# Tuning a minibinder against a heme oxygenase

The target is a biliverdin-producing heme oxygenase from Hyphomicrobiales, or possibly one domain of it.

Target sequence: MRSVRALLHAATAELHAEVEARLNPMLVQGETGYASFLRANAAAIVPVEETLEVAGIAALLSDWDMRRRSSALLDDIEALGAERPQPVSSPDMQGEAFMLGAAYVLEGSRLGAKILTRDILADAGPRMRVASRFLRHGEGQQLWPSFVVRLEGSQAVQDAPDEAVKGAETVFALFDAAARSVAQADGVLTHV

Starting binder, 63 residues: MSEAYKLAKKLLDKIKETMKEVREEKKKAEKGGNEEEAKKLEDFEDFLYDLAIKLMFYIVQNF

Folding the sequences together gives this model.
Amino acid sequence: MRSVRALLHAATAELHAEVEARLNPMLVQGETGYASFLRANAAAIVPVEETLEVAGIAALLSDWDMRRRSSALLDDIEALGAERPQPVSSPDMQGEAFMLGAAYVLEGSRLGAKILTRDILADAGPRMRVASRFLRHGEGQQLWPSFVVRLEGSQAVQDAPDEAVKGAETVFALFDAAARSVAQADGVLTHV
Amino acid sequence: MSEAYKLAKKLLDKIKETMKEVREEKKKAEKGGNEEEAKKLEDFEDFLYDLAIKLMFYIVQNF
Repeated sequence: MRSVRALLHAATAELHAEVEARLNPMLVQGETGYASFLRANAAAIVPVEETLEVAGIAALLSDWDMRRRSSALLDDIEALGAERPQPVSSPDMQGEAFMLGAAYVLEGSRLGAKILTRDILADAGPRMRVASRFLRHGEGQQLWPSFVVRLEGSQAVQDAPDEAVKGAETVFALFDAAARSVAQADGVLTHV
Repeated sequence: MSEAYKLAKKLLDKIKETMKEVREEKKKAEKGGNEEEAKKLEDFEDFLYDLAIKLMFYIVQNF
């Protein structure tokens, strides 16, 4: 009855909202806040992608090389003249259901990022426009829809939906930790 | 920026706000033992989530 996508959304909606509440205020604080936004994302995404790669995510998603965003984030941070963040410590990620749940969090952010890109870059200075690889990543490639097909077609996820929920919860917790760490270090607002 | 875009974004924000309210009402129904109402609210949240996704795709493709 309930799709896997709907299950994951419902199980993690509050965590997602908490992460957005920490990250989104950074985006309205000029170039400094934008740099903090990118650094917070990198502090979570870089170690999560590395962990997933070690665990074998490329065997589960044959287009993984097109999906990973670590280099886009690090290139944008460098283009702003900002320092790389201290990455969070990522736990091991094993099993197809767990890994697809983790990837759900990474891939689910793409659609919101595209909408934010339009708003953020409309009034951005040239440095922020150059540092937009992360926000524009995957344009024209339909990466979220193709991921949803793979996710909903996974027998491993259907057999063990709680493992997919655990994977998603793990990654949201890492985003929350990363956002808190970077906001404190950079002195930017993170209140809702 | 176009007026259509502004209105679409306004609708998207309202859908997200409503989903948050639906989650809170579902918790109240569960706490009160009203399983029928909790199920209706769950189904409504799933509908709103799908609607939000469809609207987000429309915005990306048309603006």

The mostly helical site includes target residues from Arg2 to Glu14, a stretch from Leu111 to Ala122, and a patch around Trp144. All structures and binding outcomes here are computed rather than measured. Every edit is to the binder, and each round starts from the template, the best design so far.

## Round 1

Problem: Arg23 touches target Ala13, Glu24 lies near the like-charged target Glu14, and Met56 rests on target Leu111 and Ile115. How does R23V/E24Y/M56Y change predicted affinity?

Solution: Predicted affinity falls. The binder cannot be placed reliably, and no single edit can be blamed.

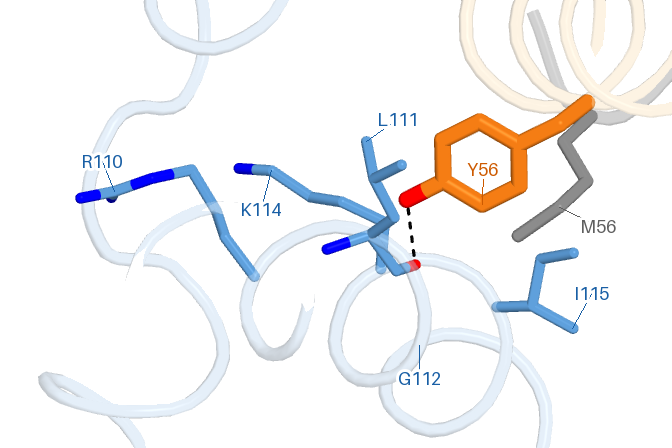
M56Y near target Leu111 and Ile115, with the old side chain gray, the new one orange and target residues blue. In every panel, a dashed line is a polar contact in that particular model; the text follows the consensus of the predictions, so the two can differ.

## Round 2

Problem: R23L alone replaces the arginine against target Ala13. Keep or toss?

Solution: Either, since predicted binding is about the same; the template stays. Leucine also touches Ala13, suggesting this contact needs no charge.

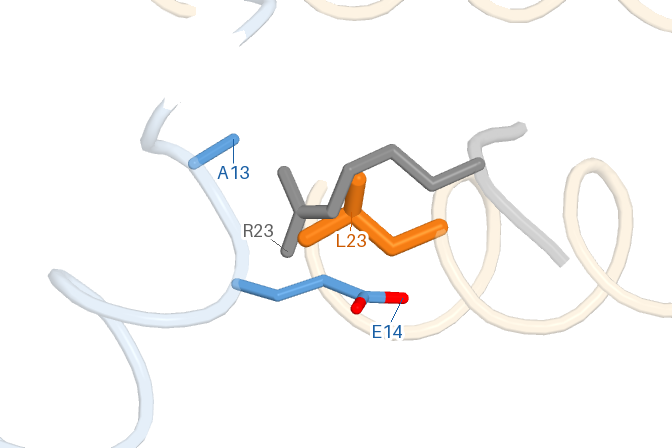
R23L near target Ala13 and Glu14.

## Round 3

Problem: Tyr5 contacts target Arg118 and Asp119, Glu42 forms a salt bridge with target Arg2, and Ile53 touches target Leu111. Is Y5N/E42Y/I53F good or bad for binding?

Solution: Very bad, by prediction. No trustworthy arrangement emerges, perhaps because separate anchors are disturbed at once.

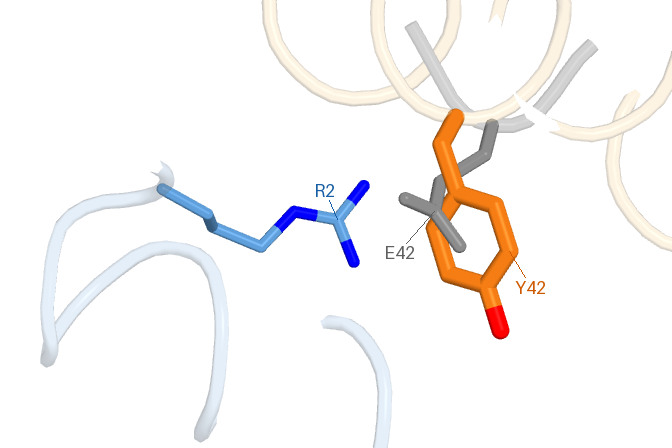
E42Y beside target Arg2.

## Round 4

Problem: Met19 only grazes target His9. Imagine the template with just M19F: how would affinity compare?

Solution: Predicted affinity is lower. Phenylalanine settles against His9, and binder Arg23 gains a hydrogen bond to the backbone of target Ala10, so the contacts do not explain the loss.

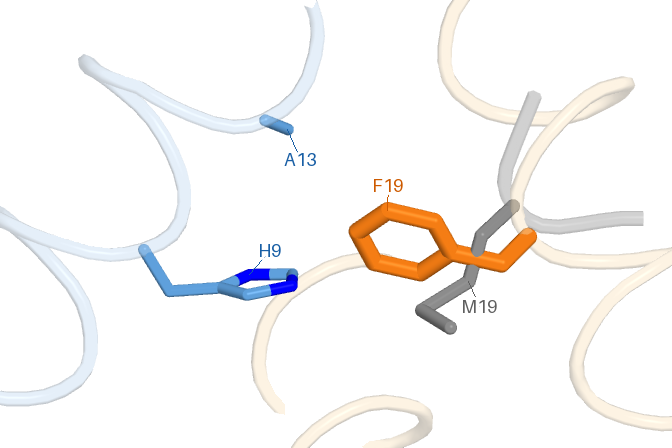
M19F near target His9 and Ala13.

## Round 5

Problem: Glu21 makes no lasting contact with the target. Does binding go down after E21I?

Solution: No, predicted binding stays level, and the template is unchanged. Isoleucine also stays clear of the target, which probably explains why.

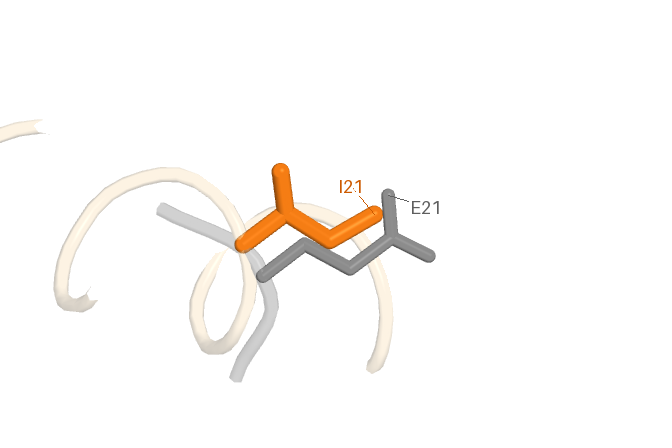
E21I, with no target residue close enough to draw.

## Round 6

Problem: Phe57 lies against target Leu111, Trp144 and Pro145. What does F57L do to predicted affinity?

Solution: Predicted affinity rises sharply, and F57L enters the template. Leucine gives up Leu111 but retains Trp144 and Pro145, while binder Ile53 now reaches Trp144. The smaller hydrophobic side chain may let the second helix sit more snugly.

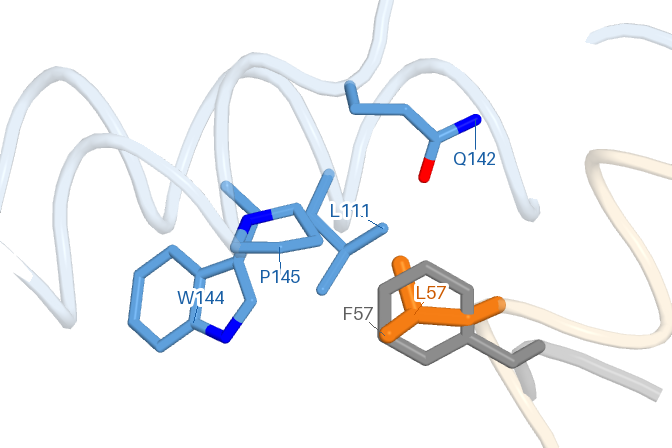
F57L among target Leu111, Trp144 and Pro145.

## Round 7

Problem: Glu45 brushes target Arg2 and His9. E45Y: keep or toss?

Solution: Toss; predicted binding worsens greatly. Tyrosine hydrogen-bonds to His9 and presses against it and target Ala10, but binder Ile53 and Leu57 lose target Trp144, and binder Met1 loses target Arg118. The ring may gain local contacts at the expense of overall fit.

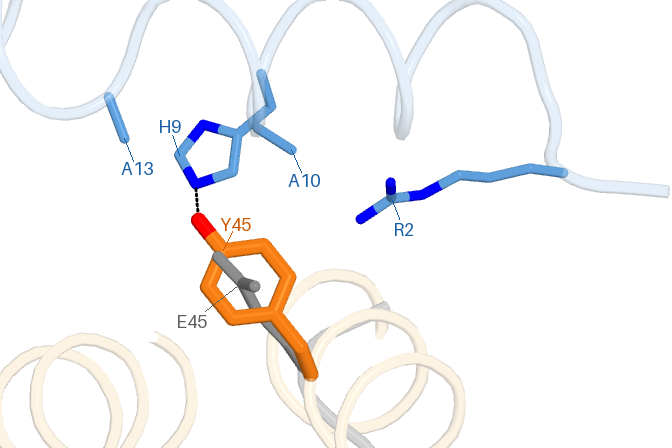
E45Y near target His9 and Ala10.

## Round 8

Problem: Lys26 sits near the like-charged target Arg2, Glu42 pairs with that arginine, and Val60 touches target Lys114 and Ile115. Is K26E/E42W/V60D good or bad?

Solution: Very bad for predicted binding. Glu26 finds no partner, Trp42 leans on Arg2 without a salt bridge, and binder Asp46 switches from Arg2 to target Arg5. Asp60 trades packing for a backbone hydrogen bond with Lys114. Lost charge pairing and lost hydrophobic contact could both contribute.

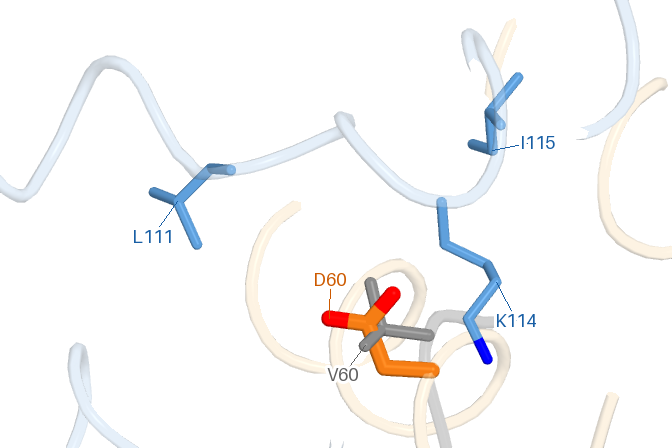
V60D near target Leu111, Lys114 and Ile115.

## Round 9

Problem: Asp46 pairs with target Arg2 and touches target Ala6, Ile53 meets target Trp144, and Gln61 hydrogen-bonds to target Gln142. How would a D46T/I53Q/Q61E version compare with the template?

Solution: Its predicted affinity is lower. Thr46 touches Arg2 without the salt bridge, Gln53 hydrogen-bonds to Trp144, and Glu61 scarcely reaches Gln142. The new polar contact may be a poor exchange for a charge pair and hydrophobic packing.

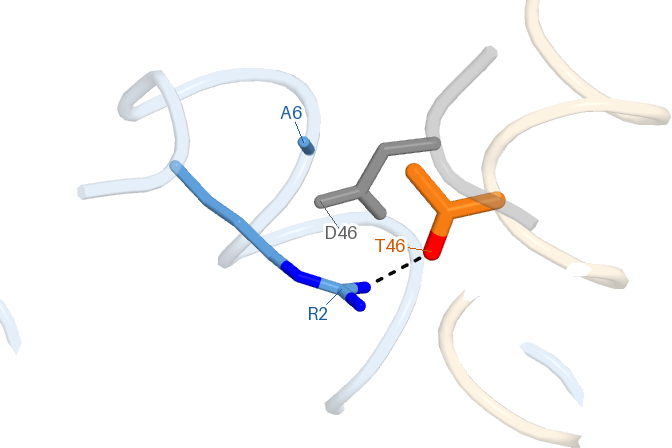
D46T beside target Arg2 and Ala6.

## Round 10

Problem: Lys9 touches target Ile115 and forms a salt bridge with target Asp119. Val60 meets target Lys114 and Ile115, and Gln61 hydrogen-bonds to target Gln142. Does binding drop after K9M/V60I/Q61E?

Solution: No, predicted binding goes up, and all three edits join the template. Met9 keeps Ile115 but forfeits the salt bridge, Ile60 adds target Leu111, and Glu61 preserves the hydrogen bond. Fuller hydrophobic coverage is a plausible cause, though no edit is isolated.

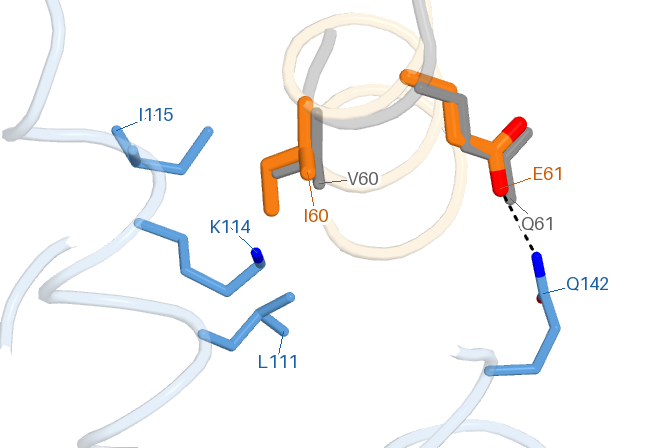
V60I/Q61E near target Leu111, Lys114, Ile115 and Gln142.

## Round 11

Problem: Tyr49 spans target Arg5, Ala6 and His9. How does predicted affinity respond to Y49V?

Solution: Predicted affinity falls. Valine reaches only His9, although binder Ile53 picks up Arg5. The short side chain probably covers this helix less well than the ring.

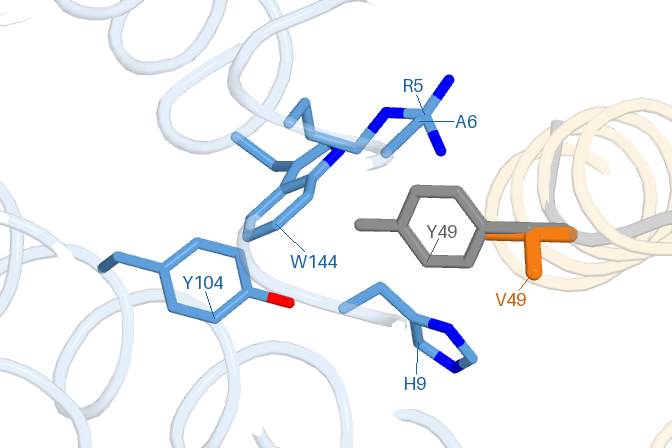
Y49V near target Arg5, Ala6 and His9.

## Round 12

Problem: Glu45 skims target Arg2, His9 and Ala10, Tyr49 covers target Arg5, Ala6 and His9, and Lys54 has no regular target partner. Keep or toss E45Y/Y49V/K54A?

Solution: Either; predicted binding is roughly unaffected, and the template stays. Tyr45 hydrogen-bonds to His9 and touches Ala10, while Val49 meets His9. E45Y and Y49V each hurt alone, so removing one ring may make room for the other, though K54A could also matter.

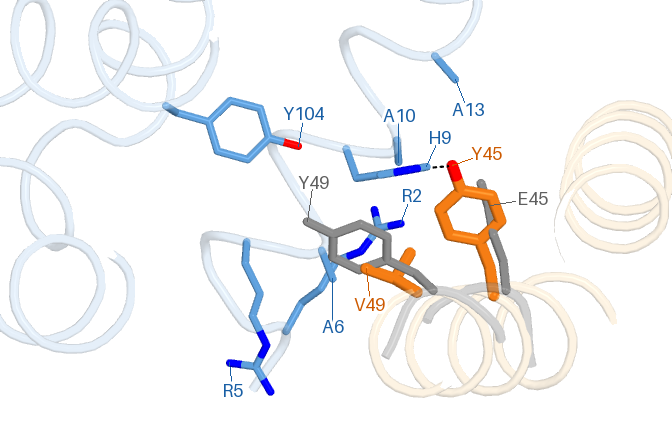
E45Y/Y49V near target Arg5, His9 and Ala10.

## Round 13

Problem: Met1 touches target Arg118, Arg23 touches target Ala13, and Glu45 grazes target His9. Is M1H/R23L/E45Y good or bad for binding?

Solution: The prediction is very bad. His1 keeps Arg118 and adds a hydrogen bond to target Asp119, Tyr45 engages target His9 and Ala10, and Leu23 loses contact. Crowding from Tyr45 with binder Tyr49 still present may contribute.

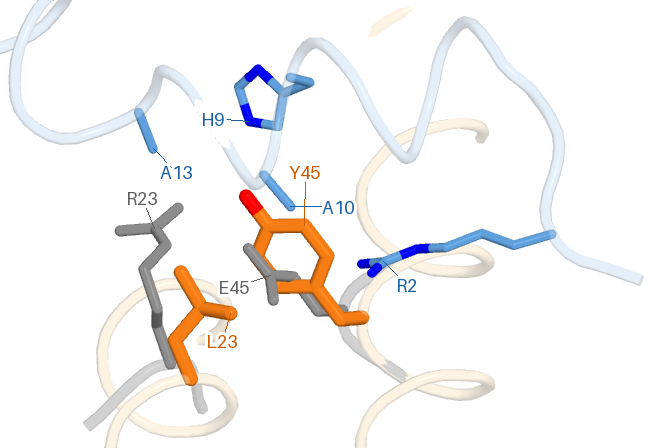
R23L/E45Y near target His9, Ala10 and Ala13.

## Round 14

Problem: Arg23 meets target Ala13, Tyr49 covers target Arg5, Ala6 and His9, and Ala52 has no consistent target contact. Picture the template with R23L/Y49V/A52E: how would affinity compare?

Solution: Predicted affinity is much lower. Leu23 disengages, Val49 retains only His9, and Glu52 just brushes it. Binder Met19 also settles on His9, apparently too little to offset the thinner coverage of this helix.

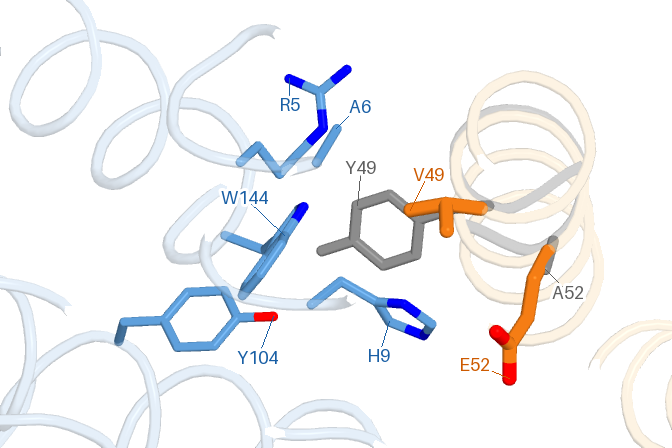
Y49V/A52E near target Arg5, Ala6 and His9.

## Round 15

Problem: Tyr5 lies against target Arg118 and hydrogen-bonds to target Asp119. Does Y5T weaken binding?

Solution: Yes, predicted binding goes down. Threonine hardly reaches Arg118 and loses the hydrogen bond. It has a hydroxyl too, but probably lacks the length to use it here.

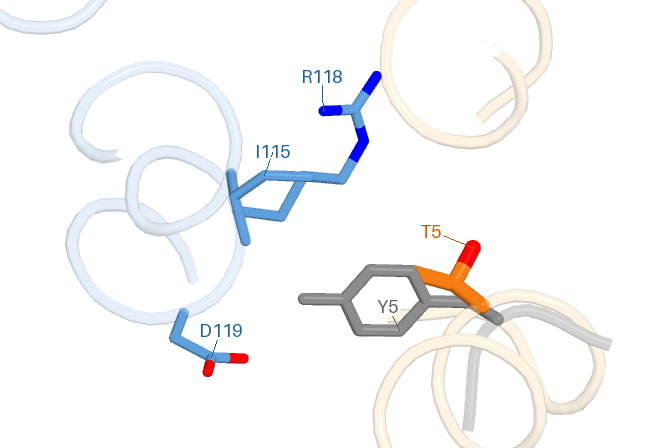
Y5T near target Arg118 and Asp119.

## Round 16

Problem: Tyr5 holds target Arg118 and Asp119, Lys26 lies near target Arg2, and Ile60 covers target Leu111, Lys114 and Ile115. What happens to predicted affinity with Y5L/K26M/I60G?

Solution: Predicted affinity falls steeply, and the binder's placement becomes uncertain. Leucine lacks tyrosine's hydroxyl, while glycine removes a packing side chain and tends to destabilize helices; either could contribute.

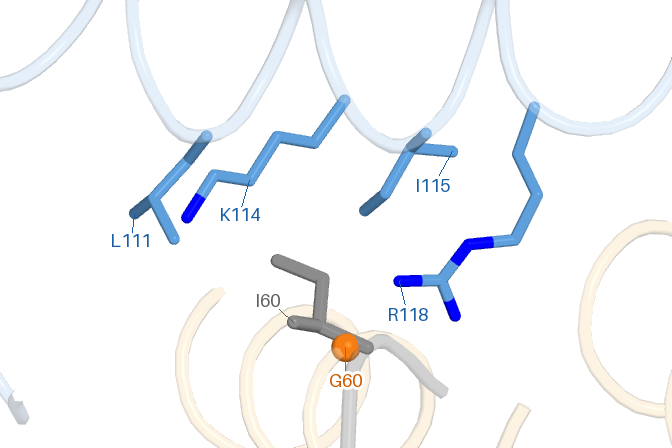
I60G near target Leu111, Lys114 and Ile115.

## Round 17

Problem: In the current template, Glu45 lightly touches target Arg2, His9 and Ala10. Keep or toss E45Y alone?

Solution: Toss; predicted binding worsens. Tyrosine again engages His9 and Ala10, while binder Arg23 leaves target Ala13 for a salt bridge with target Glu14. Contact with target Trp144 survives this time, so its earlier loss cannot be the whole explanation.

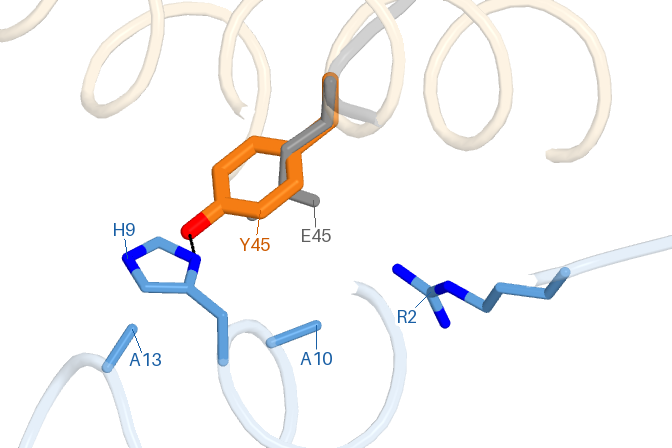
E45Y near target His9, Ala10 and Ala13.

## Round 18

Problem: Ala52 makes no sustained target contact. Is A52E alone good or bad for binding?

Solution: Neither, by prediction, and the template stays. Glutamate finds no steady partner either, suggesting that the loss in round 14 owes more to the other edits or their combination.

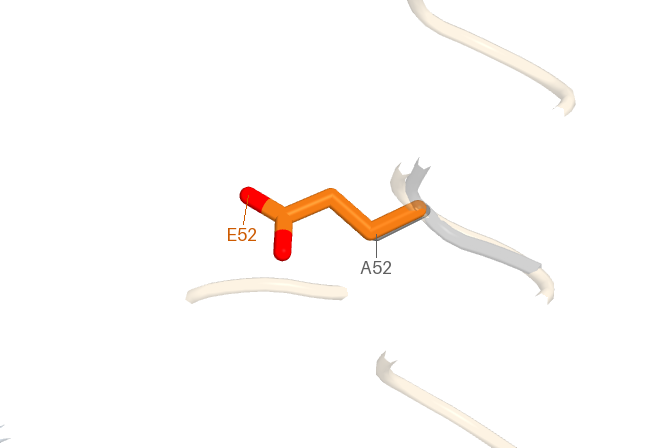
A52E, with no target residue close enough to draw.

## What this target wants

The best design carries K9M/F57L/V60I/Q61E. It is predicted to bind far better than the start, with a confidently modelled interface.

Final sequence: MSEAYKLAMKLLDKIKETMKEVREEKKKAEKGGNEEEAKKLEDFEDFLYDLAIKLMLYIIENF

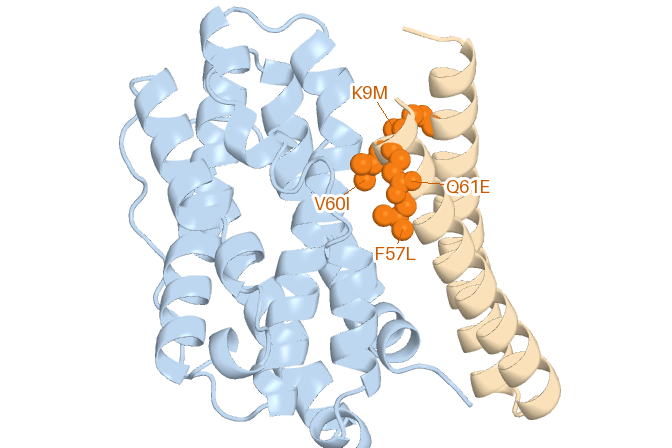
The final complex, with the target pale blue, the binder pale orange and side chains that differ from the start as orange spheres.

The predictions favor aliphatic side chains, Ile53 and Leu57, against target Trp144; leucine in place of phenylalanine is the only gain traced to a single edit. They also favor hydrophobic cover around target Leu111 and Ile115, supplied by binder Met9, Leu12, Met56, Ile59 and Ile60.

Binder Tyr5 bridges target Arg118 and Asp119, and binder Tyr49 spans target Arg5, Ala6 and His9; shortening either alone lowers predicted affinity. Acidic Glu42, Asp46 and Asp50 complement target Arg2 and Arg5, and binder Lys27 pairs with target Glu14, though none of these is tested alone.

Single edits at binder positions 21 and 52 make little difference. The predictions disfavor phenylalanine at 19, tyrosine at 45 alongside Tyr49, and combinations that strip the hydrophobic side chain from 53 or 60. Added contacts seem to help only when they suit the fit of the whole interface.